# Tuning a minibinder against a bacterial transposase

The target is a bacterial transposase, or possibly one domain of such a protein.

Target sequence: MKRPRYFRPAWEMPEIYLYRAPVDFRKQANGLALLVEQELGHNPFSGALYAFTNRQRNKIKCLMWEDNGFVLYYKALAEERFKWPGPSDDLMALNGEQINWLLDGYDITLLKGHKTLRYDHVG

Starting minibinder, 76 residues: GAEEEAAELRAELDELIEEFQRRQSPDPRRQLEFMDELQREADERLEGRSANVRMKFVLSARGISVELEMRPPGER

Modelled complex:
Amino acid sequence: MKRPRYFRPAWEMPEIYLYRAPVDFRKQANGLALLVEQELGHNPFSGALYAFTNRQRNKIKCLMWEDNGFVLYYKALAEERFKWPGPSDDLMALNGEQINWLLDGYDITLLKGHKTLRYDHVG
Amino acid sequence: GAEEEAAELRAELDELIEEFQRRQSPDPRRQLEFMDELQREADERLEGRSANVRMKFVLSARGISVELEMRPPGER
């Protein structure tokens, strides 16, 4: 496979932040970058990935600065919705497995509550 | 099916990007506006469709170039 499994090479995963409130997707990259800077207090050029969803939860937009340009990732579902973590004041930090599970339609709040999908074990 | 829909969407996005490149201004202030406009137009084409699209806006002395990558809707 010549394409990366996610947005960056595997040896260095960006920090991934999920904005838990839905965003009016009439906001585009400029409006989303402004939201990152003003509402989150983050630097949109940091190389971290910022994930947003619309009110219907049928689209995801991710914004990331990568080396010499901005990357905008779009994923849309015709008939299904993402199981977006509920609205909150909190920005939710994710790792690469969690964003991939979210993109596959899983409820990552269940995964985060248990750390993994496997059963707890003694030891 | 899904393969035909993805090919049609790819062709629409390719045409949109080509049009965008023809209109591009070297003025840095206009470049963010062009990125927003392109994203708005792309978002309209995604309405009601399953899609998995990656666009990279590469900034250079020549302006902005757009690298488009599409995957089947069921992939990450």

The site centers on a target β-strand running from G69 to A76, with K59, K61 and the F25–G31 stretch nearby. The binder pairs its first strand with that strand and lays its second helix alongside. All structures and binding effects here come from computation rather than experiment.

Each mutant is built on, and compared with, the best design so far, called the parent. Mutations are always in the binder.

## A42L and R54P

Combining A42L in the second helix with R54P in the first strand is expected to reduce affinity sharply. In the parent, A42 only grazes target Y74, while R54 forms a salt bridge with target E66 and rests against V71. The mutant cannot be placed reliably, so its contacts are unknown. Proline often disrupts strands and is the likelier culprit, though neither mutation is tested alone.

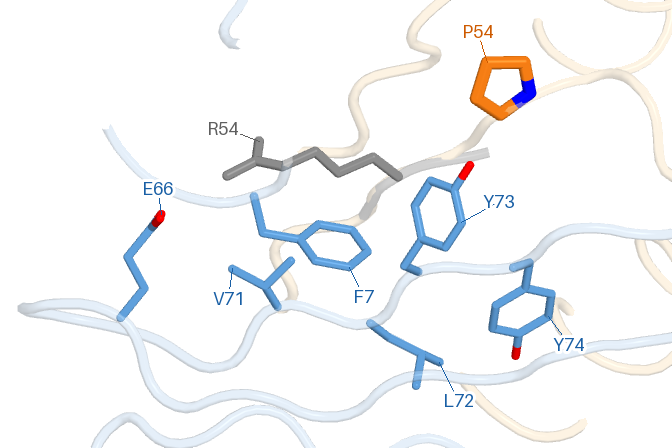
R54P laid onto the parent's pose near target E66 and V71–Y74, with the old side chain gray, the new one orange and target residues blue. Each close-up shows one of several predicted models, with close polar atoms joined by dashes; a bond that most other predictions lack is treated as absent in the text.

## D43Q

D43Q, in the second helix, ranks higher and becomes the parent. Aspartate's salt bridge with target K59 gives way to hydrogen bonds with target Q28, K61 and the F25 backbone, plus contact with Y74. The pose also shifts, and binder V53 now pairs with target A76 instead of Y74. The gain may reflect this new strand register as much as the longer, neutral side chain.

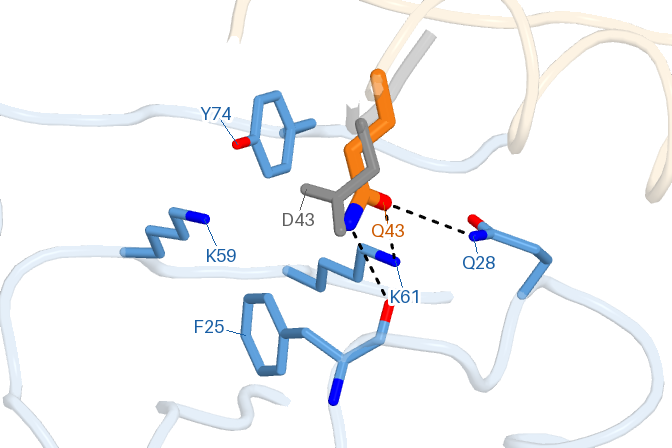
D43Q among target F25, Q28, K59, K61 and Y74.

## R62D

The loop mutation R62D leaves predicted affinity about the same and is not kept. Neither side chain makes a lasting contact with the target, which probably explains why even a charge reversal is tolerated.

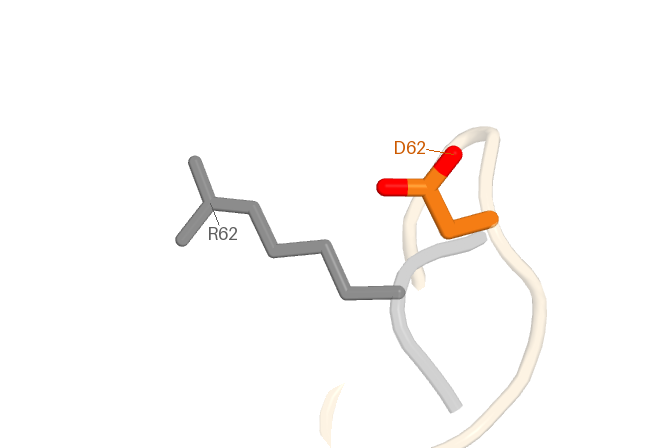
R62D with the old binder laid onto the new pose and no target residue close enough to draw.

## Q39I and A51V

Together, Q39I and A51V are expected to enhance affinity greatly, and both carry forward. On the helix, isoleucine keeps glutamine's contacts with target Q28 and L72 but gives up a hydrogen bond to the A29 backbone. Binder position 51, in a loop, only skims the target before and after. Elsewhere, binder D36 gains contact with target A29, and binder P73 with target A78. The contacts do not clearly explain so large a gain, and neither mutation can claim it alone.

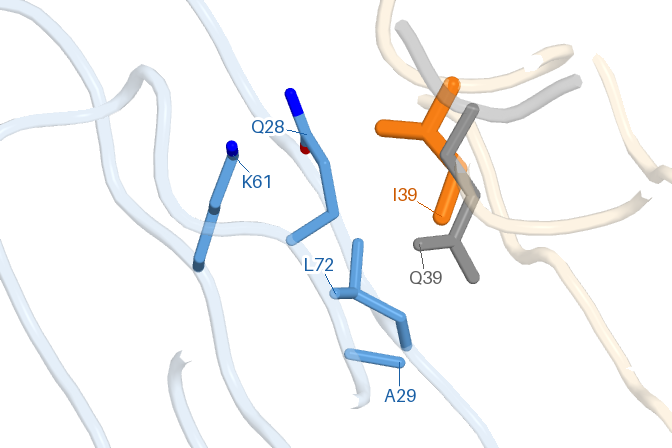
Q39I beside target Q28, A29, K61 and L72.

## I39K and R40N

The helix mutant carrying I39K and R40N ranks far lower. I39 lies against target Q28 and L72, whereas lysine moves to target Y74 and K61, bringing positive charges together. R40 only brushes target Q28, and asparagine makes no lasting contact. Charge repulsion is a plausible cause, particularly as binder Q43 also loses its hydrogen bonds to target K61 and F25.

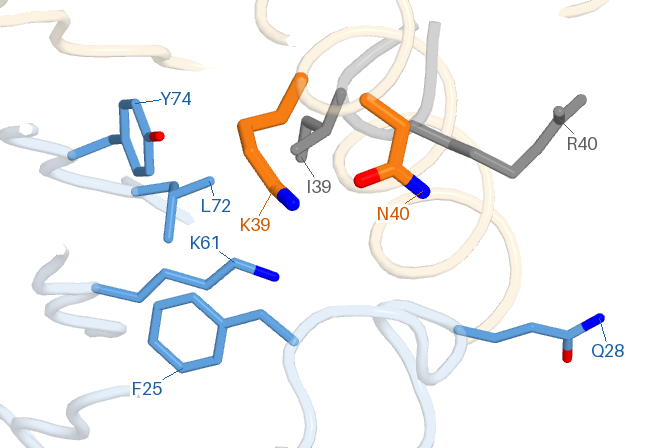
I39K and R40N near target Q28, K61, L72 and Y74.

## D36E and Q43I

Pairing D36E with Q43I, both on the helix, is expected to reduce affinity substantially. Glutamate retains aspartate's hydrogen bonds to the target backbone at A29 and N30, though its packing moves from A29 to N30. Isoleucine still touches target Y74 but cannot make glutamine's hydrogen bonds to F25 and K61. Binder I39 also loses target L72. Either mutation could be responsible.

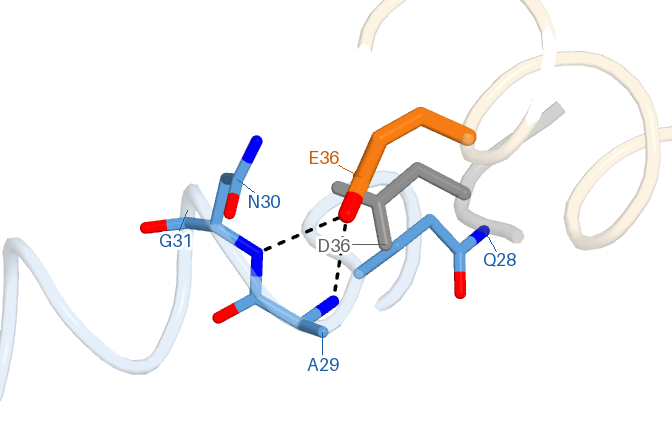
D36E beside target Q28–G31.

## V53A and R54S

With V53A and R54S in the first strand, the design ranks higher and becomes the new parent. Alanine keeps the backbone pairing with target A76 but loses valine's packing against Y74 and A76. Serine drops arginine's hydrogen bond to target Y6, stays against Y6 and K75, and adds Y73. Smaller side chains may let the strand settle better, or removing a positive charge beside target K75 may help.

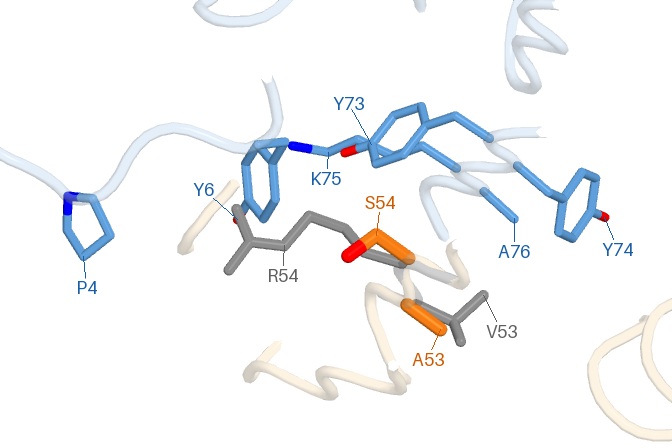
V53A and R54S with target Y6 and Y73–A76.

## D36L

On its own, D36L ranks far lower. Aspartate hydrogen-bonds to the backbone of target A29 and N30 at the start of a helix, where exposed NH groups typically favor a negative charge. Leucine cannot make those bonds and instead contacts target K61 and L72. Binder L32, I39 and Q43 lose contacts too, suggesting that D36 helps position the whole helix.

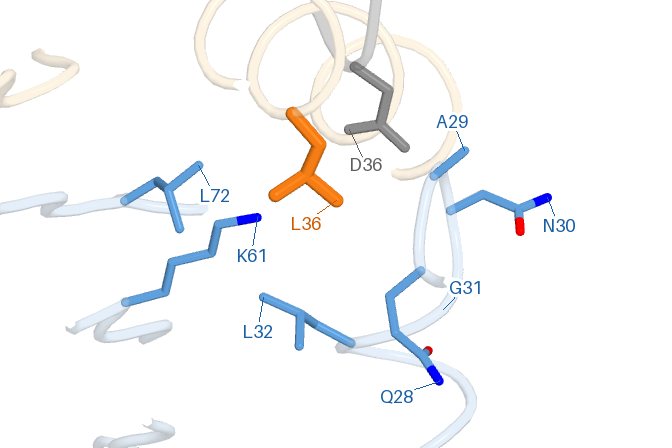
D36L with target Q28–L32, K61 and L72.

## D36P

D36P is expected to reduce affinity greatly. All of aspartate's contacts with target Q28, A29 and N30 disappear, and proline forms no stable replacements. Proline may also distort the binder helix, but the leucine result suggests that losing aspartate is costly enough.

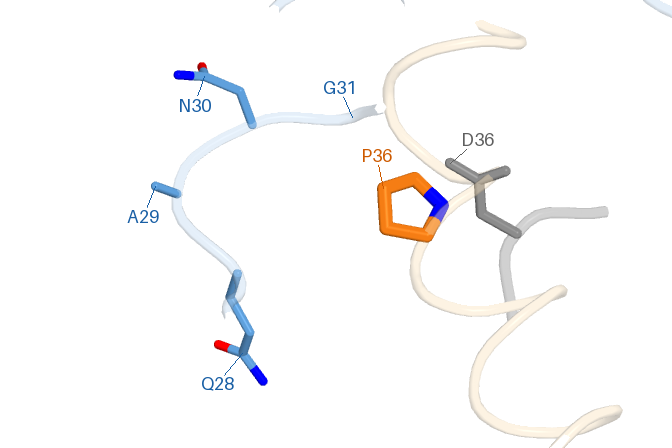
D36P next to target Q28–G31.

## Q43L and S54Y

Introducing Q43L in the helix and S54Y in the strand gives a mutant that ranks lower. Leucine keeps contact with target Y74 but loses the hydrogen bonds to F25 and K61. Tyrosine touches target Y6 and Y73, as serine does, but no longer K75. Lost polar contacts, added bulk on the strand, or both could account for the drop.

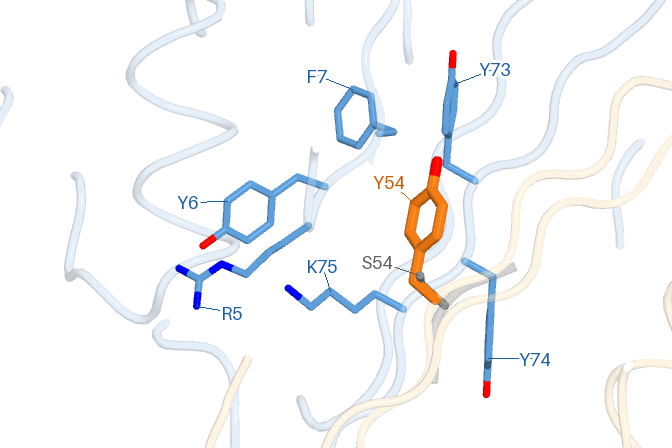
S54Y near target Y6, Y73 and K75.

## M55L and L59V

The strand mutations M55L and L59V make little difference to the ranking, so the parent stays. Their backbone hydrogen bonds, to target Y74 and F70 respectively, persist. L55 adds packing against target Y74 while binder L46 loses it. These positions seem to work mainly through the backbone, which would explain their tolerance of conservative swaps.

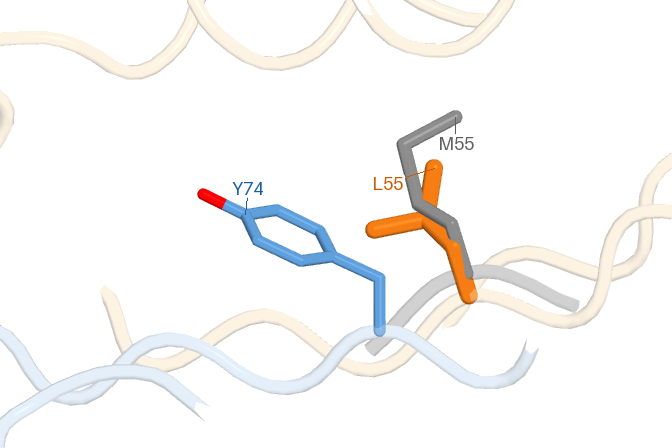
M55L beside target Y74.

## L46E

L46E, at the end of the second helix, is expected to leave affinity about unchanged and is not carried forward. Glutamate keeps leucine's contact with target Y74, adding a hydrogen bond to it and a salt bridge with target K59. The cost of stripping water from these charged groups may cancel the benefit of the new bonds.

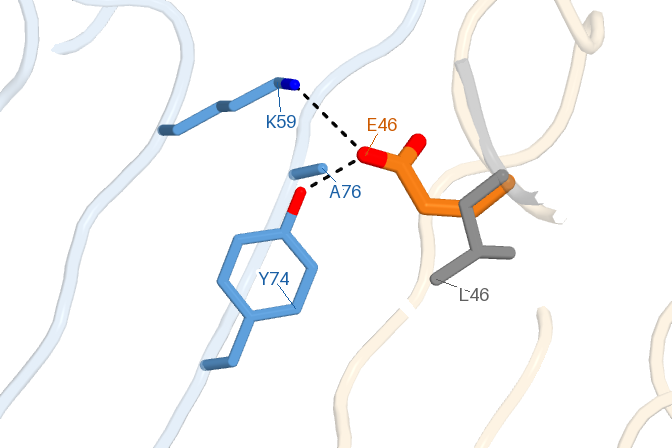
L46E with target K59, Y74 and A76.

## A53T and S54F

The strand mutant with A53T and S54F ranks lower. Threonine keeps the backbone pairing with target A76, and phenylalanine touches target Y6, Y73 and K75 just as serine does, so the contacts do not explain the drop. Both mutants with an aromatic at binder position 54 rank lower, hinting at a size preference, but each carries a second mutation.

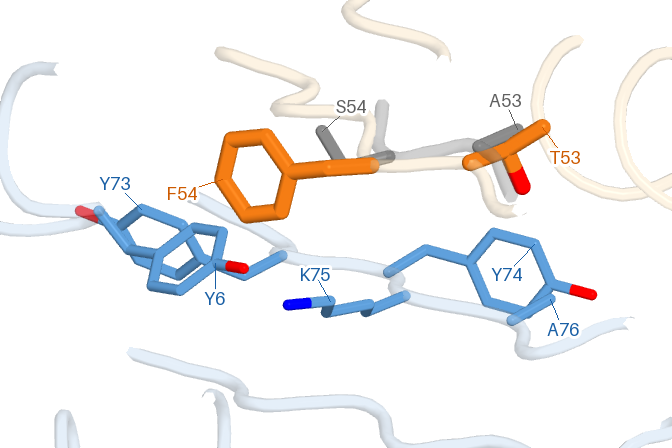
A53T and S54F near target Y6 and Y73–A76.

## R76L

At the binder's C-terminus, R76L ranks about level with the parent and is not kept. Leucine loses arginine's salt bridge with target E80 and hydrogen bond to the R81 backbone, but still lies against target L77, E80 and D104. Binder N52 and G74 gain hydrogen bonds to target E80, which may compensate.

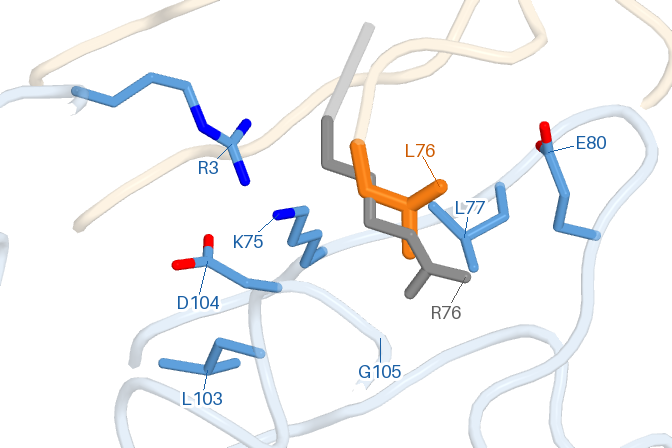
R76L among target K75, L77, E80 and D104.

## D36E and V58I

Making D36E in the helix along with V58I in the strand is expected to reduce affinity sharply. Binder position 58 touches target V71 either way. Glutamate keeps the hydrogen bond to the target N30 backbone but loses its hold on A29. Both D36E mutants rank far lower, even the one retaining the A29 hydrogen bond, so the longer side chain probably fits poorly, although it is never tested alone.

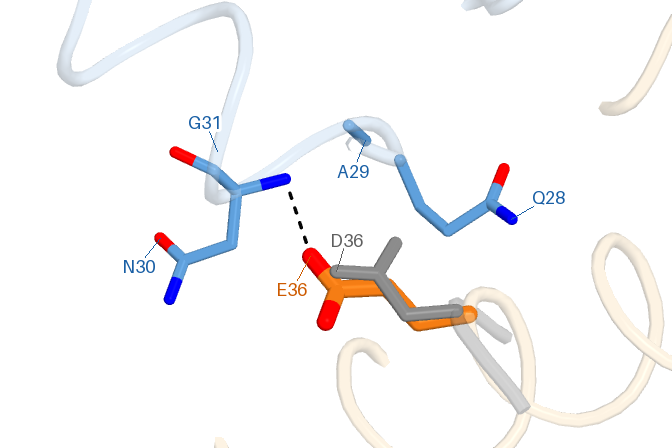
D36E against target Q28, A29, N30 and G31.

## F57I

F57I, in the first strand, ranks lower. Both residues make the same backbone hydrogen bond with target L72, so the contacts offer no clear explanation. Phenylalanine may fill the space between the binder's own strand and helix better than the smaller, branched isoleucine.

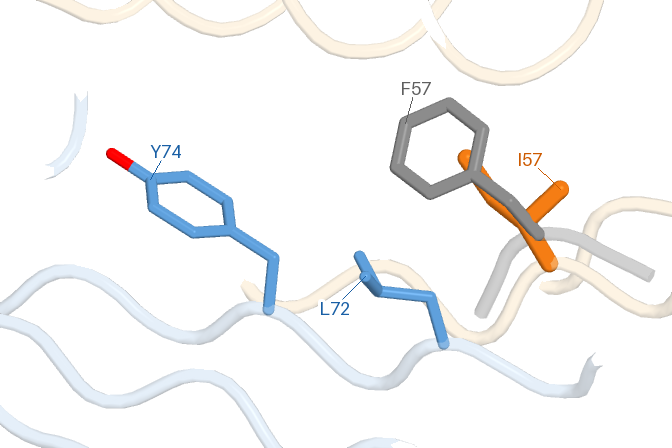
F57I near target L72 and Y74.

## Q43A and E47D

Predicted affinity holds about steady with Q43A in the helix and E47D in the following loop, and the parent is retained. Aspartate preserves the salt bridge with target K59. Alanine still touches target Y74 but loses the hydrogen bonds to F25 and K61. Those bonds therefore look dispensable here, and the earlier D43Q gain may owe more to removing aspartate or shifting the pose.

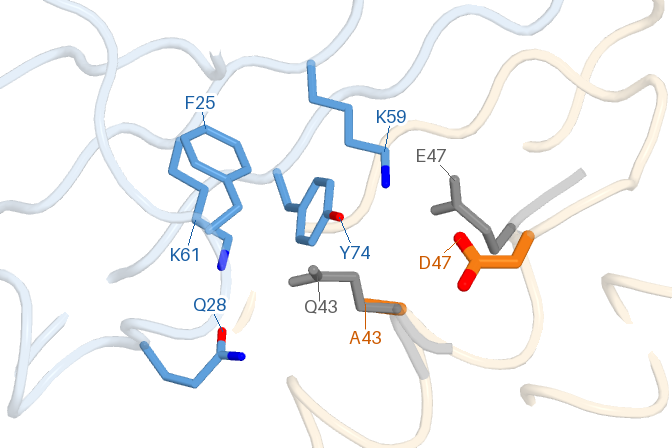
Q43A and E47D with target F25, K59, K61 and Y74.

## I39S

The helix mutation I39S ranks about the same and is not adopted. Serine exchanges isoleucine's packing against target Q28 and L72 for a hydrogen bond to Q28, and binder R40 and Q43 also pick up contacts with that residue. A hydrophobic side chain is apparently not required here.

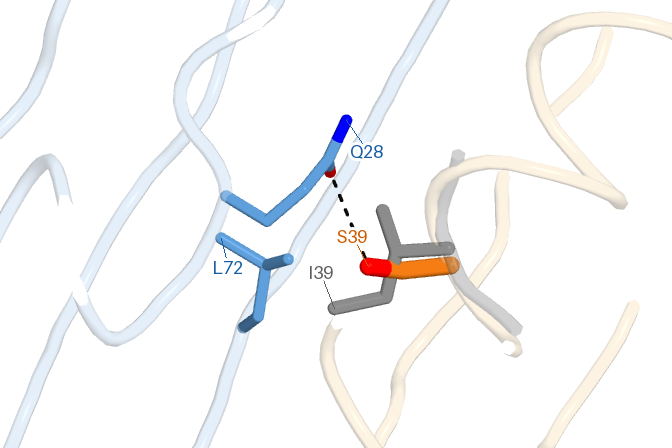
I39S beside target Q28 and L72.

## The resulting design

The best design carries Q39I, D43Q, A51V, V53A and R54S. It ranks far higher than the start, and its interface is predicted with confidence.

Final sequence: GAEEEAAELRAELDELIEEFQRRQSPDPRRQLEFMDELIREAQERLEGRSVNASMKFVLSARGISVELEMRPPGER

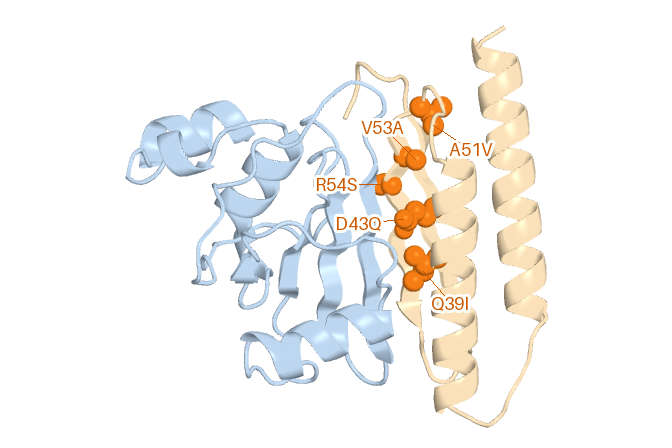
The final complex, with the target pale blue, the binder pale orange and side chains that differ from the start shown as orange spheres.

## What this target wants from a binder

The predictions favor a strand and a helix acting together. Binder positions 53, 55, 57 and 59 pair through their backbones with target A76, Y74, L72 and F70. Small residues are favored at 53 and 54, judged as a pair, and phenylalanine is preferred to isoleucine at 57. Positions 55 and 59 accept conservative hydrophobic swaps.

On the helix, the clearest preference is for aspartate at 36, facing the backbone of target A29 and N30. Position 39 takes isoleucine or serine, and 43 takes glutamine or, alongside E47D, alanine. Binder L46 rests on target Y74, and either acidic residue at 47 reaches target K59. An extra salt bridge from 46 brings no predicted gain, and the arginines at binder positions 62 and 76 are replaceable.

The predictions argue against replacing D36, even with glutamate. On the less direct evidence of double mutants, they also disfavor lysine at 39 beside target K61, leucine or isoleucine at 43, and proline or aromatic residues at 54.